# Mutating a minibinder against a DUF6275 family protein

The target is a DUF6275 family protein from Veillonella caviae.

Target sequence: MTNQAGLIAQVESIAKNVYISELGYAVTDVTPDNLYLVWFSKTLQNWKALVSGKNVGEYLEITHNGDKGETYIDVYLKRMNVVIKDGEDYASLEG

Starting binder: QVSERERREIRRRLERLIRRLRGEVAELKRVSPDGDVEFQEENIKGHLSLVVFYDGKDDEASRRILQRIEDLLTEIGRLKIELHQ

In silico complex, binder last:
């Protein structure tokens, strides 16, 4: 519990710094009330998290390789969400 | 922008995926009885955060289940992001 809470706080700090320093958001856009952890998964010494927020246009996939002591941040924009069911085709997508 | 009808469908899909996730966590506990497996569902300010923790054997059975868990988390994340648009 305590170790997980510390890692989640670290994830939030990383996300805040990326949004401000790399993506140009104001501090007021990335307060704790505006960011949220979508999911967090830790397997042994490795962990991964998905962060989003209501005042930001990007979501962040944060991956920690515990063997190398490295953390990677992938920045994504959602352009379009497409759902294709088995037996349907792509031609009906709008918007 | 999603309609209220679409929001209800997304919420039902989320419930099904989370139930499957709970099932995979239970299976992970079964194949790794000496390992530490934790799963938390926290609802903070209307946002559900899913936390999975595994500190156990690094074997093929556990890896397959952990991959399915990651796949479920990925799909749940996509739906949660869509629900907030």
């Amino acid at each position: 519990m305590t170790n997980q809470a510390g890692l989640i706080a670290q994830v939030e700090s990383i996300a805040k710094n990326v949004y401000i320093s790399e993506l140009g958001y104001a501090v007021t856009d990335v307060t704790p009330d505006n960011l949220y952890l979508v999911w967090f998964s830790k397997t042994l010494q490795n962990w991964k998290a998905l962060v989003s927020g209501k005042n930001v246009g990007e979501y962040l996939e944060i991956t920690h390789n515990g063997d190398k002591g490295e953390t990677y941040i992938d920045v994504y924009l959602k352009r379009m969400n497409v759902v294709i069911k088995d037996g349907e085709d792509y031609a009906s997508l709008e918007g | 922008q999603v309609s209220e009808r679409e929001r209800r469908e997304i919420r039902r899909r989320l419930e099904r995926l989370i139930r499957r996730l709970r099932g995979e966590v239970a299976e992970l506990k079964r194949v790794s009885p000496d390992g530490d497996v934790e799963f938390q569902e926290e609802n903070i300010k209307g946002h559900l955060s899913l936390v999975v923790f595994y500190d156990g054997k690094d074997d093929e059975a556990s890896r397959r289940i952990l991959q399915r868990i990651e796949d479920l988390l990925t799909e749940i994340g996509r739906l949660k992001i869509e629900l907030h648009q």

All structures and changes in binding here come from computation, not measurement.

## Mutant 1: p.Leu50Phe, p.Phe53Gln and p.Tyr54Ser

The starting binder is our first template. On its second strand, Leu50 pairs backbones with target Val38 and Phe40, while Phe53 rests against target Gln4 and Lys42. Binder Tyr54 pairs with target Lys42 and Leu44 and touches Thr43.

Our model estimates that these mutations greatly diminish binding. The mutant cannot be placed reliably, so the cause is unclear, and the template stays.

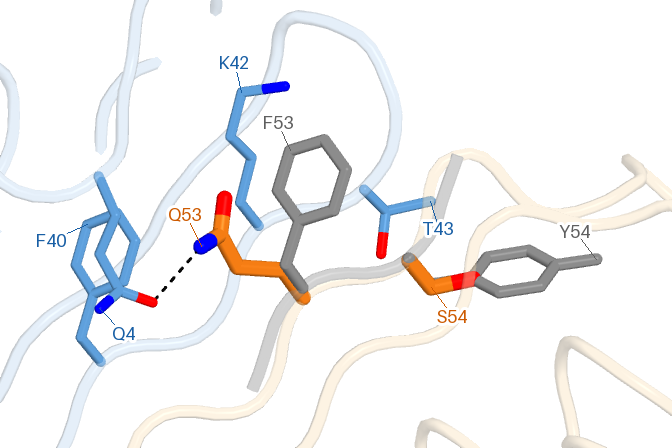
The p.Tyr54Ser and p.Phe53Gln sites, with old side chains gray, new ones orange, and target Gln4, Phe40, Lys42 and Thr43 blue. These views use one predicted model apiece and draw its polar contacts as dashes; the text follows the consensus of the predictions, so the two can differ.

## Mutant 2: p.Leu50Ile

Binder Leu50, backbone partner of target Val38 and Phe40, now changes alone.

Relative to the template, p.Leu50Ile is predicted to bind better, and it is carried forward. The pairing persists, although binder His84 loses contact with target Tyr36. Isoleucine branches at its beta carbon, a shape that suits strands and may steady this one.

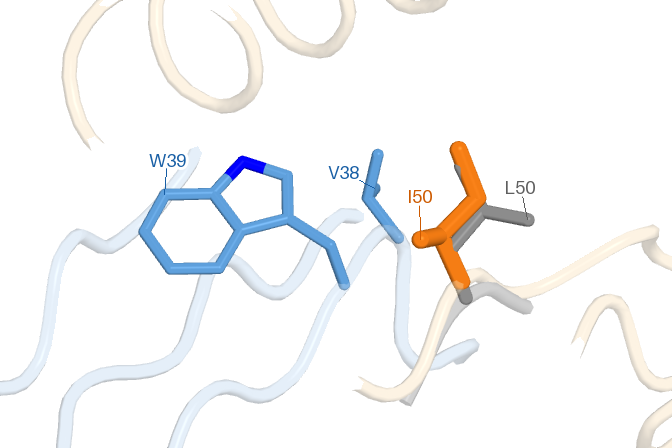
The p.Leu50Ile site beside target Val38 and Trp39.

## Mutant 3: p.Ile81Met

Ile81, on the binder's second helix, leans on target Tyr59.

The predicted interaction suffers badly, and the mutation is dropped. Methionine still reaches Tyr59, while binder Lys45 loses contact with target Pro32. These contacts hardly explain the loss, though a flexible chain may fit less snugly than compact isoleucine.

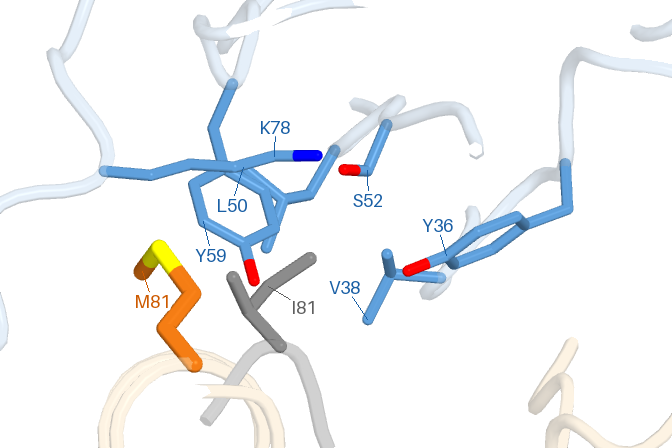
The p.Ile81Met site among target Val38, Leu50, Tyr59 and their neighbors.

## Mutant 4: p.Glu38Phe, p.Leu66Tyr and p.Leu73Met

Glu38, on the binder's first strand, hydrogen-bonds to target Gln4. On its second helix, Leu66 touches target Thr43, and Leu73 meets target Trp39 through packing and a backbone hydrogen bond.

The prediction suggests that this mutant binds far less strongly than the template, which is kept. Phe38 touches Gln4 without the hydrogen bond, and the other contacts persist. The missing bond or a poorer helix fit could be responsible.

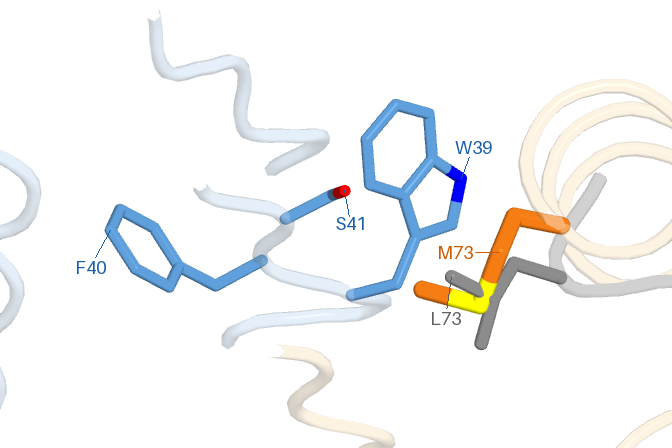
The p.Leu73Met site beside target Trp39, Phe40 and Ser41.

## Mutant 5: p.Phe53Tyr, p.Tyr54Lys and p.Ile81Val

Binder Phe53 contacts target Gln4 and Lys42, binder Tyr54 runs along target Lys42 to Leu44, and binder Ile81 meets target Tyr59.

The modelled interaction loses much of its strength, so the template stands. No dependable complex emerges to show which mutation is at fault.

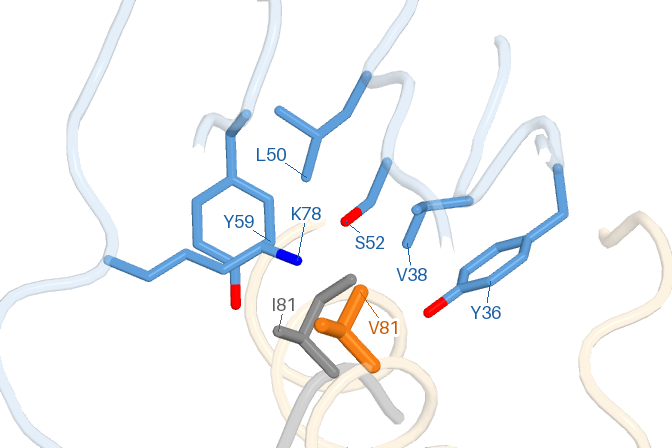
The p.Ile81Val site among target Val38, Leu50, Tyr59 and their neighbors.

## Mutant 6: p.Lys45Arg

In the template, loop residue Lys45 forms a salt bridge with target Glu12 and touches Pro32.

Our model estimates that p.Lys45Arg boosts binding, and it joins the template. Arginine keeps the bridge but not the proline contact. Binder Ser49 gains packing against target Leu37, as does binder Ile81 against target Leu50. Arginine's broad charged group may engage the glutamate more favorably.

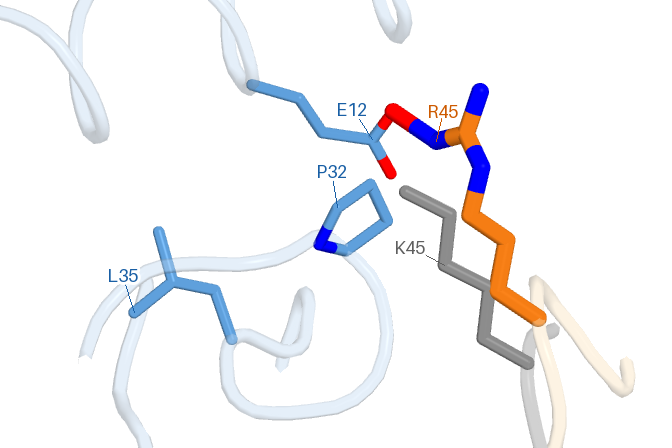
The p.Lys45Arg site with target Glu12, Pro32 and Leu35.

## Mutant 7: p.Ser49Val

Ser49, on the binder's second strand, lies against target Leu37 and hydrogen-bonds to its backbone.

This mutant is predicted to bind worse than the template and is set aside. Valine preserves the packing but has no hydroxyl for the hydrogen bond, which likely outweighs its preference for strands.

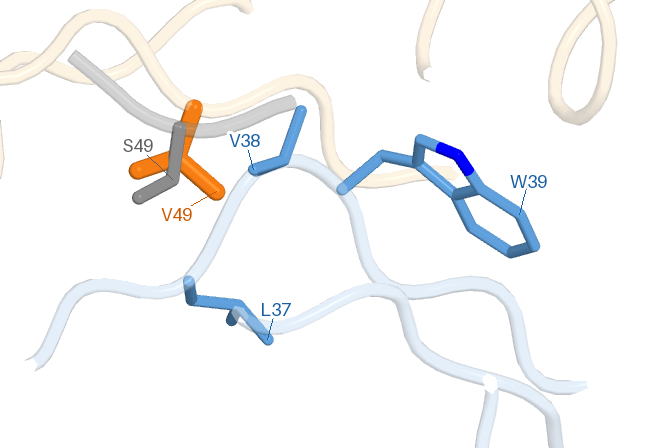
The p.Ser49Val site beside target Leu37, Val38 and Trp39.

## Mutant 8: p.Ile44Thr, p.Val52Ala and p.Asp55Glu

On the binder's strands, Ile44 touches target Ile8 and Asp55 grazes target Leu44. Binder Val52 pairs backbones with target Phe40 and Lys42 and rests on Ser41.

The computed interaction suffers greatly, leaving the template unchanged. Thr44 has no lasting contact, Ala52 retains valine's partners, and Glu55 bridges to target Lys42 while resting on Leu44. Among other shifts, binder Arg45 trades target Glu12 for Asp33. Lost hydrophobic packing may outweigh the added salt bridge.

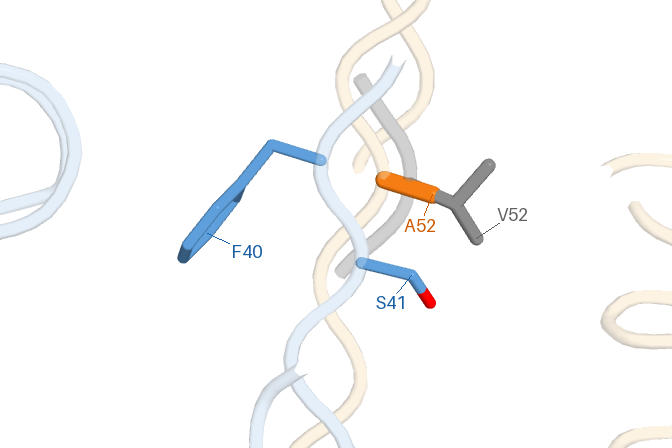
The p.Val52Ala site beside target Phe40 and Ser41.

## Mutant 9: p.Asp36Glu, p.Ile50Val and p.Gln85Phe

Asp36, on the binder's first strand, has no stable target partner. Binder Ile50 pairs with target Val38 and Phe40, and the terminal Gln85 touches target Lys78.

In the model, this mutant seems to bind far less strongly, and it is discarded. Its placement is too uncertain for contacts to explain why.

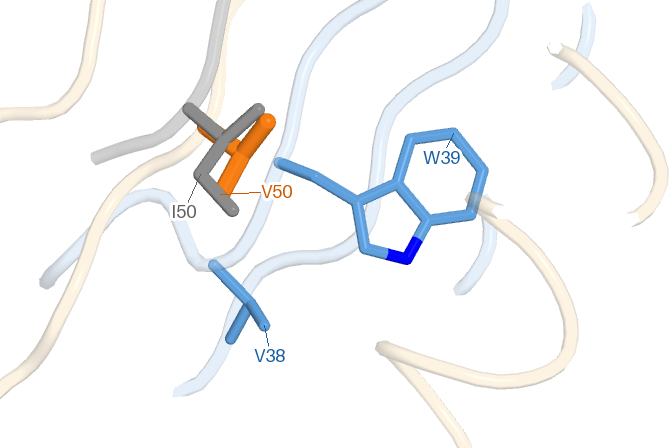
The p.Ile50Val site beside target Val38 and Trp39.

## Mutant 10: p.Gln1Ser, p.Val2Leu and p.Val52Gln

Binder Gln1 and Val2 make no lasting target contact. Binder Val52 sits against target Ser41 while pairing with Phe40 and Lys42.

The predicted interaction gains strength over the template, and all three mutations are kept. Gln52 preserves the pairing and hydrogen-bonds to Ser41. Ser1 makes a backbone hydrogen bond with target Asn81, which Leu2 brushes. Binder Arg45, Ile50 and Ile81 gain packing against target Pro32, Trp39 and Val38, respectively. A polar partner for Ser41 plausibly helps, but its share cannot be separated.

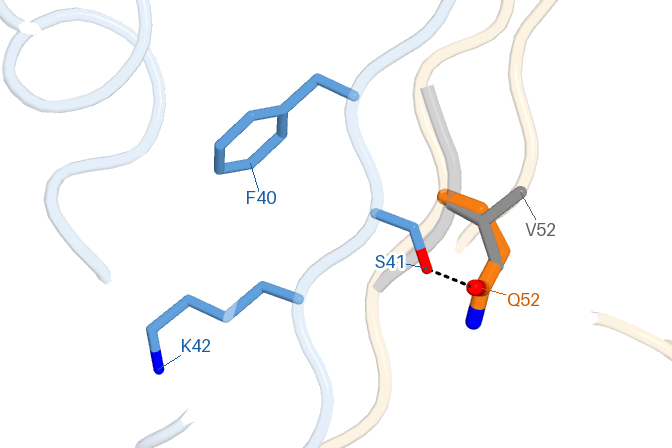
The p.Val52Gln site with target Phe40, Ser41 and Lys42.

## Mutant 11: p.Ser49Asn, p.Val51Leu and p.Lys80Glu

Binder Ser49 touches and hydrogen-bonds to target Leu37, and its strand neighbor Val51 grazes target Gln4, Ile8 and Phe40. Lys80, on the binder's second helix, rests on target Val38.

Our model estimates that these mutations sharply diminish binding, so the template remains. Asn49 keeps the hydrogen bond without the packing, Leu51 makes only glancing contacts, and Glu80 still meets Val38. The binder shifts, and its Arg45 loses target Glu12 and Pro32, which may account for the decline.

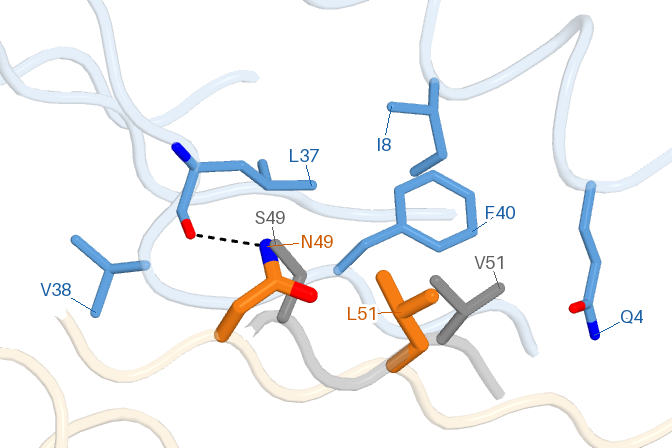
The p.Ser49Asn and p.Val51Leu sites with target Gln4, Ile8, Leu37, Val38 and Phe40.

## Mutant 12: p.Ser49Val

This mutation recurs on the newer template, where Ser49 still hydrogen-bonds to the backbone of target Leu37.

Relative to this template too, the mutant is expected to bind worse, and it is dropped. Valine again offers only packing, while binder Ile50 and His84 lose target Trp39 and Tyr36, respectively. The repeat supports a role for serine's hydrogen bond.

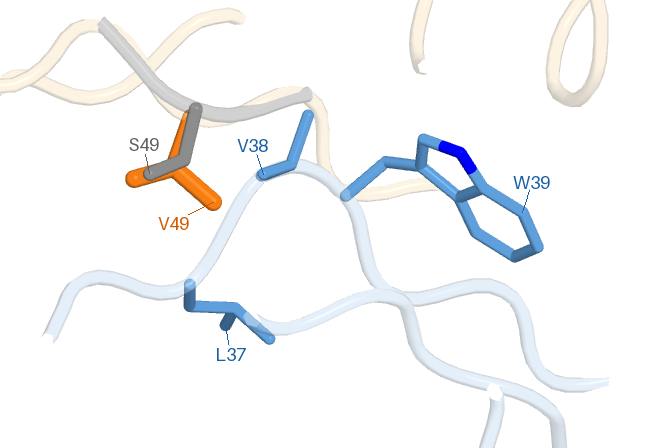
The p.Ser49Val site with target Leu37, Val38 and Trp39.

## Mutant 13: p.Val51Leu

Binder Val51, lightly touching target Gln4, Ile8 and Phe40, now changes alone.

The predicted interaction is essentially unaffected, and the template keeps valine. The longer leucine settles against Ile8, and binder Phe53 gains target Phe40, apparently to little benefit. Leucine alone is therefore unlikely to explain mutant 11.

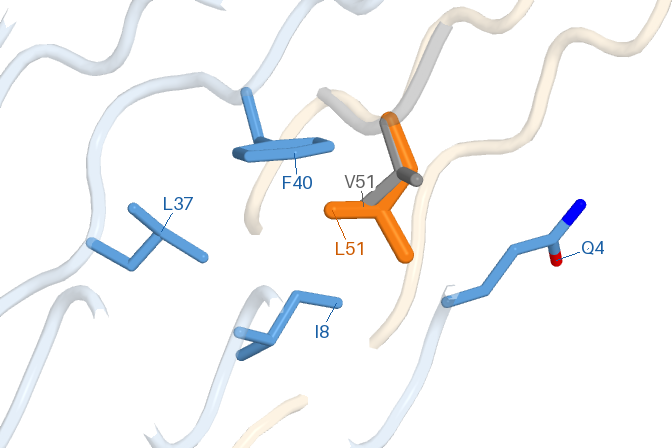
The p.Val51Leu site among target Gln4, Ile8, Leu37 and Phe40.

## Mutant 14: p.His47Asn

His47, on the binder's second strand, lies against target Tyr36.

In the prediction, this mutant seems to bind about as strongly as the template, which is retained. Asparagine also meets Tyr36, suggesting that the contact needs no ring.

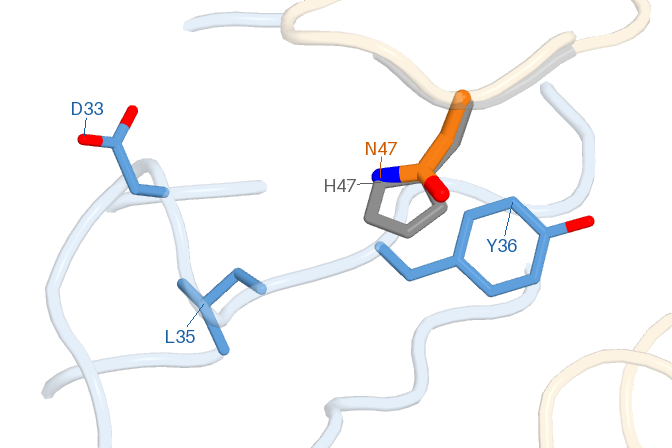
The p.His47Asn site near target Asp33, Leu35 and Tyr36.

## Mutant 15: p.Leu73Trp

Binder Leu73 nestles against target Trp39 and makes a backbone hydrogen bond to it.

The modelled interaction loses a great deal of strength, and the template stays. Tryptophan keeps those contacts and also reaches target Ser41. The contacts alone do not explain the loss, but the bulky ring may crowd the site.

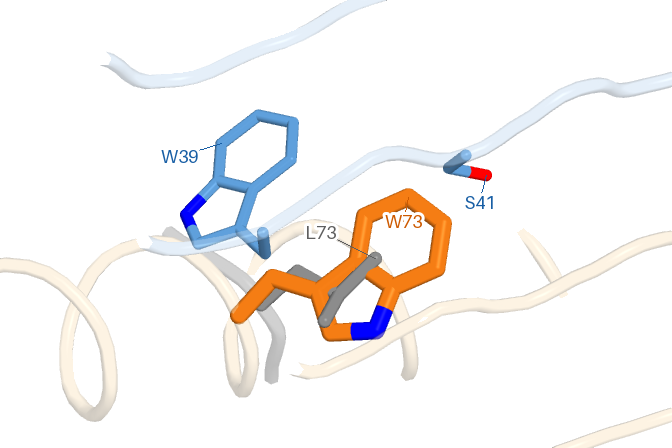
The p.Leu73Trp site beside target Trp39 and Ser41.

## Mutant 16: p.Glu6Gln, p.Val51Leu and p.Arg78Ile

Glu6, on the binder's first helix, brushes target Asn81, and binder Val51 grazes target Gln4, Ile8 and Phe40. Arg78, on the binder's second helix, has no stable target partner.

Our model estimates that these mutations boost binding, and all enter the template. Leu51 rests on Ile8, while Gln6 and Ile78 lightly touch target Leu93 and Tyr59, respectively. Since p.Val51Leu alone is predicted to be about neutral, the gain probably involves one or both helix mutations, perhaps together with leucine.

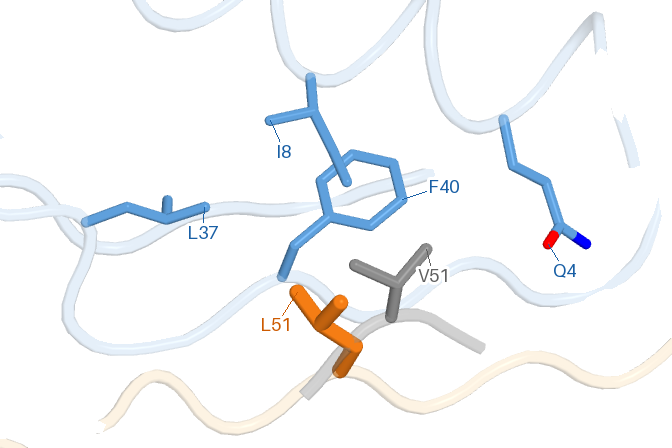
The p.Val51Leu site with target Gln4, Ile8, Leu37 and Phe40.

## Mutant 17: p.Arg5Asp

Arg5, on the binder's first helix, makes no persistent target contact.

Relative to the template, p.Arg5Asp is predicted to bind about the same, and it is not adopted. Aspartate also finds no partner, which may be why reversing the charge matters little.

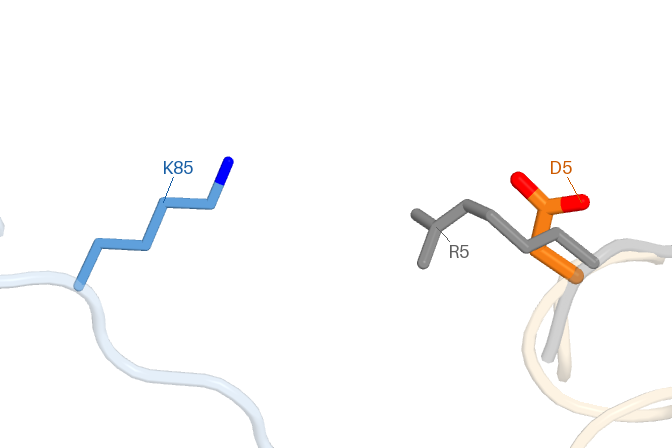
The p.Arg5Asp site with target Lys85.

## Mutant 18: p.Leu73Asp

Aspartate replaces binder Leu73, the packing partner of target Trp39.

The predicted interaction suffers severely, and leucine stays. No reliable complex results, but a charge against the indole ring is plausibly costly. Together with p.Leu73Trp, this suggests that both size and hydrophobicity matter here.

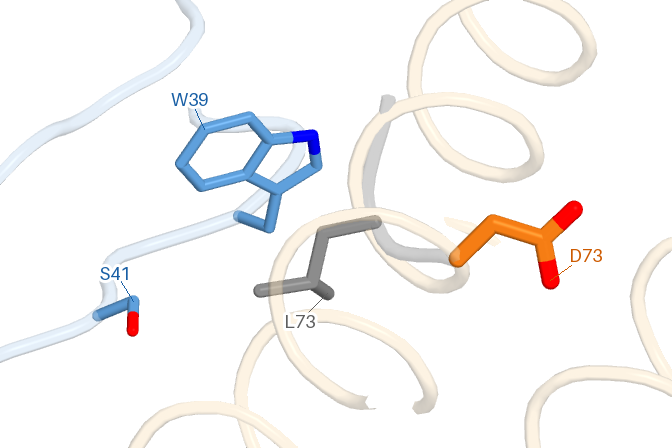
The p.Leu73Asp mutant overlaid on the template's pose, beside target Trp39 and Ser41.

## The final design

Mutant 16 is the best overall, with a confidently modelled interface and far better predicted binding than the start. It carries p.Gln1Ser, p.Val2Leu, p.Glu6Gln, p.Lys45Arg, p.Leu50Ile, p.Val51Leu, p.Val52Gln and p.Arg78Ile.

Final binder: SLSERQRREIRRRLERLIRRLRGEVAELKRVSPDGDVEFQEENIRGHLSILQFYDGKDDEASRRILQRIEDLLTEIGILKIELHQ

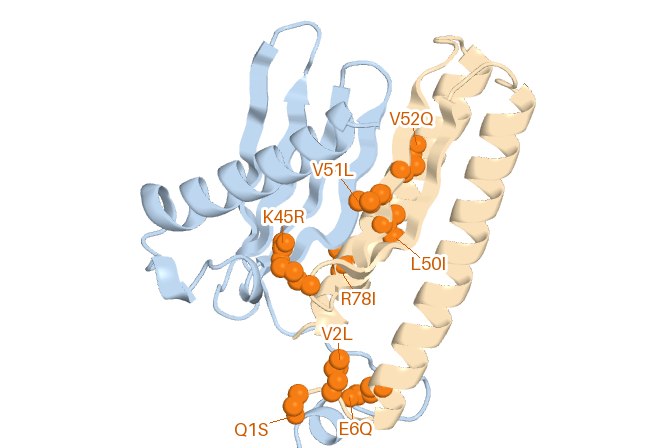
The final complex, with the target pale blue, the binder pale orange and side chains that differ from the start as orange spheres.

## What this target wants from a binder

The predictions favor a binder strand whose residues 50, 52 and 54 pair backbones with target Val38 through Leu44. They prefer isoleucine to leucine at binder position 50, serine at 49 to hydrogen-bond with target Leu37, and arginine at 45 to bridge to target Glu12. Glutamine at 52 offers target Ser41 a polar partner, though it is only tested alongside other mutations. Binder positions 5, 47 and 51 tolerate the single substitutions tried.

On the binder's second helix, the predictions favor medium-sized, branched hydrophobic residues: leucine at 73 against target Trp39, and isoleucine at 81 against target Val38, Leu50 and Tyr59. Binder Glu70 adds a salt bridge to target Lys48, whose importance is untested. The changes to avoid, by these predictions, are a bulky ring or negative charge at 73, methionine at 81, and a side chain at 49 that cannot hydrogen-bond.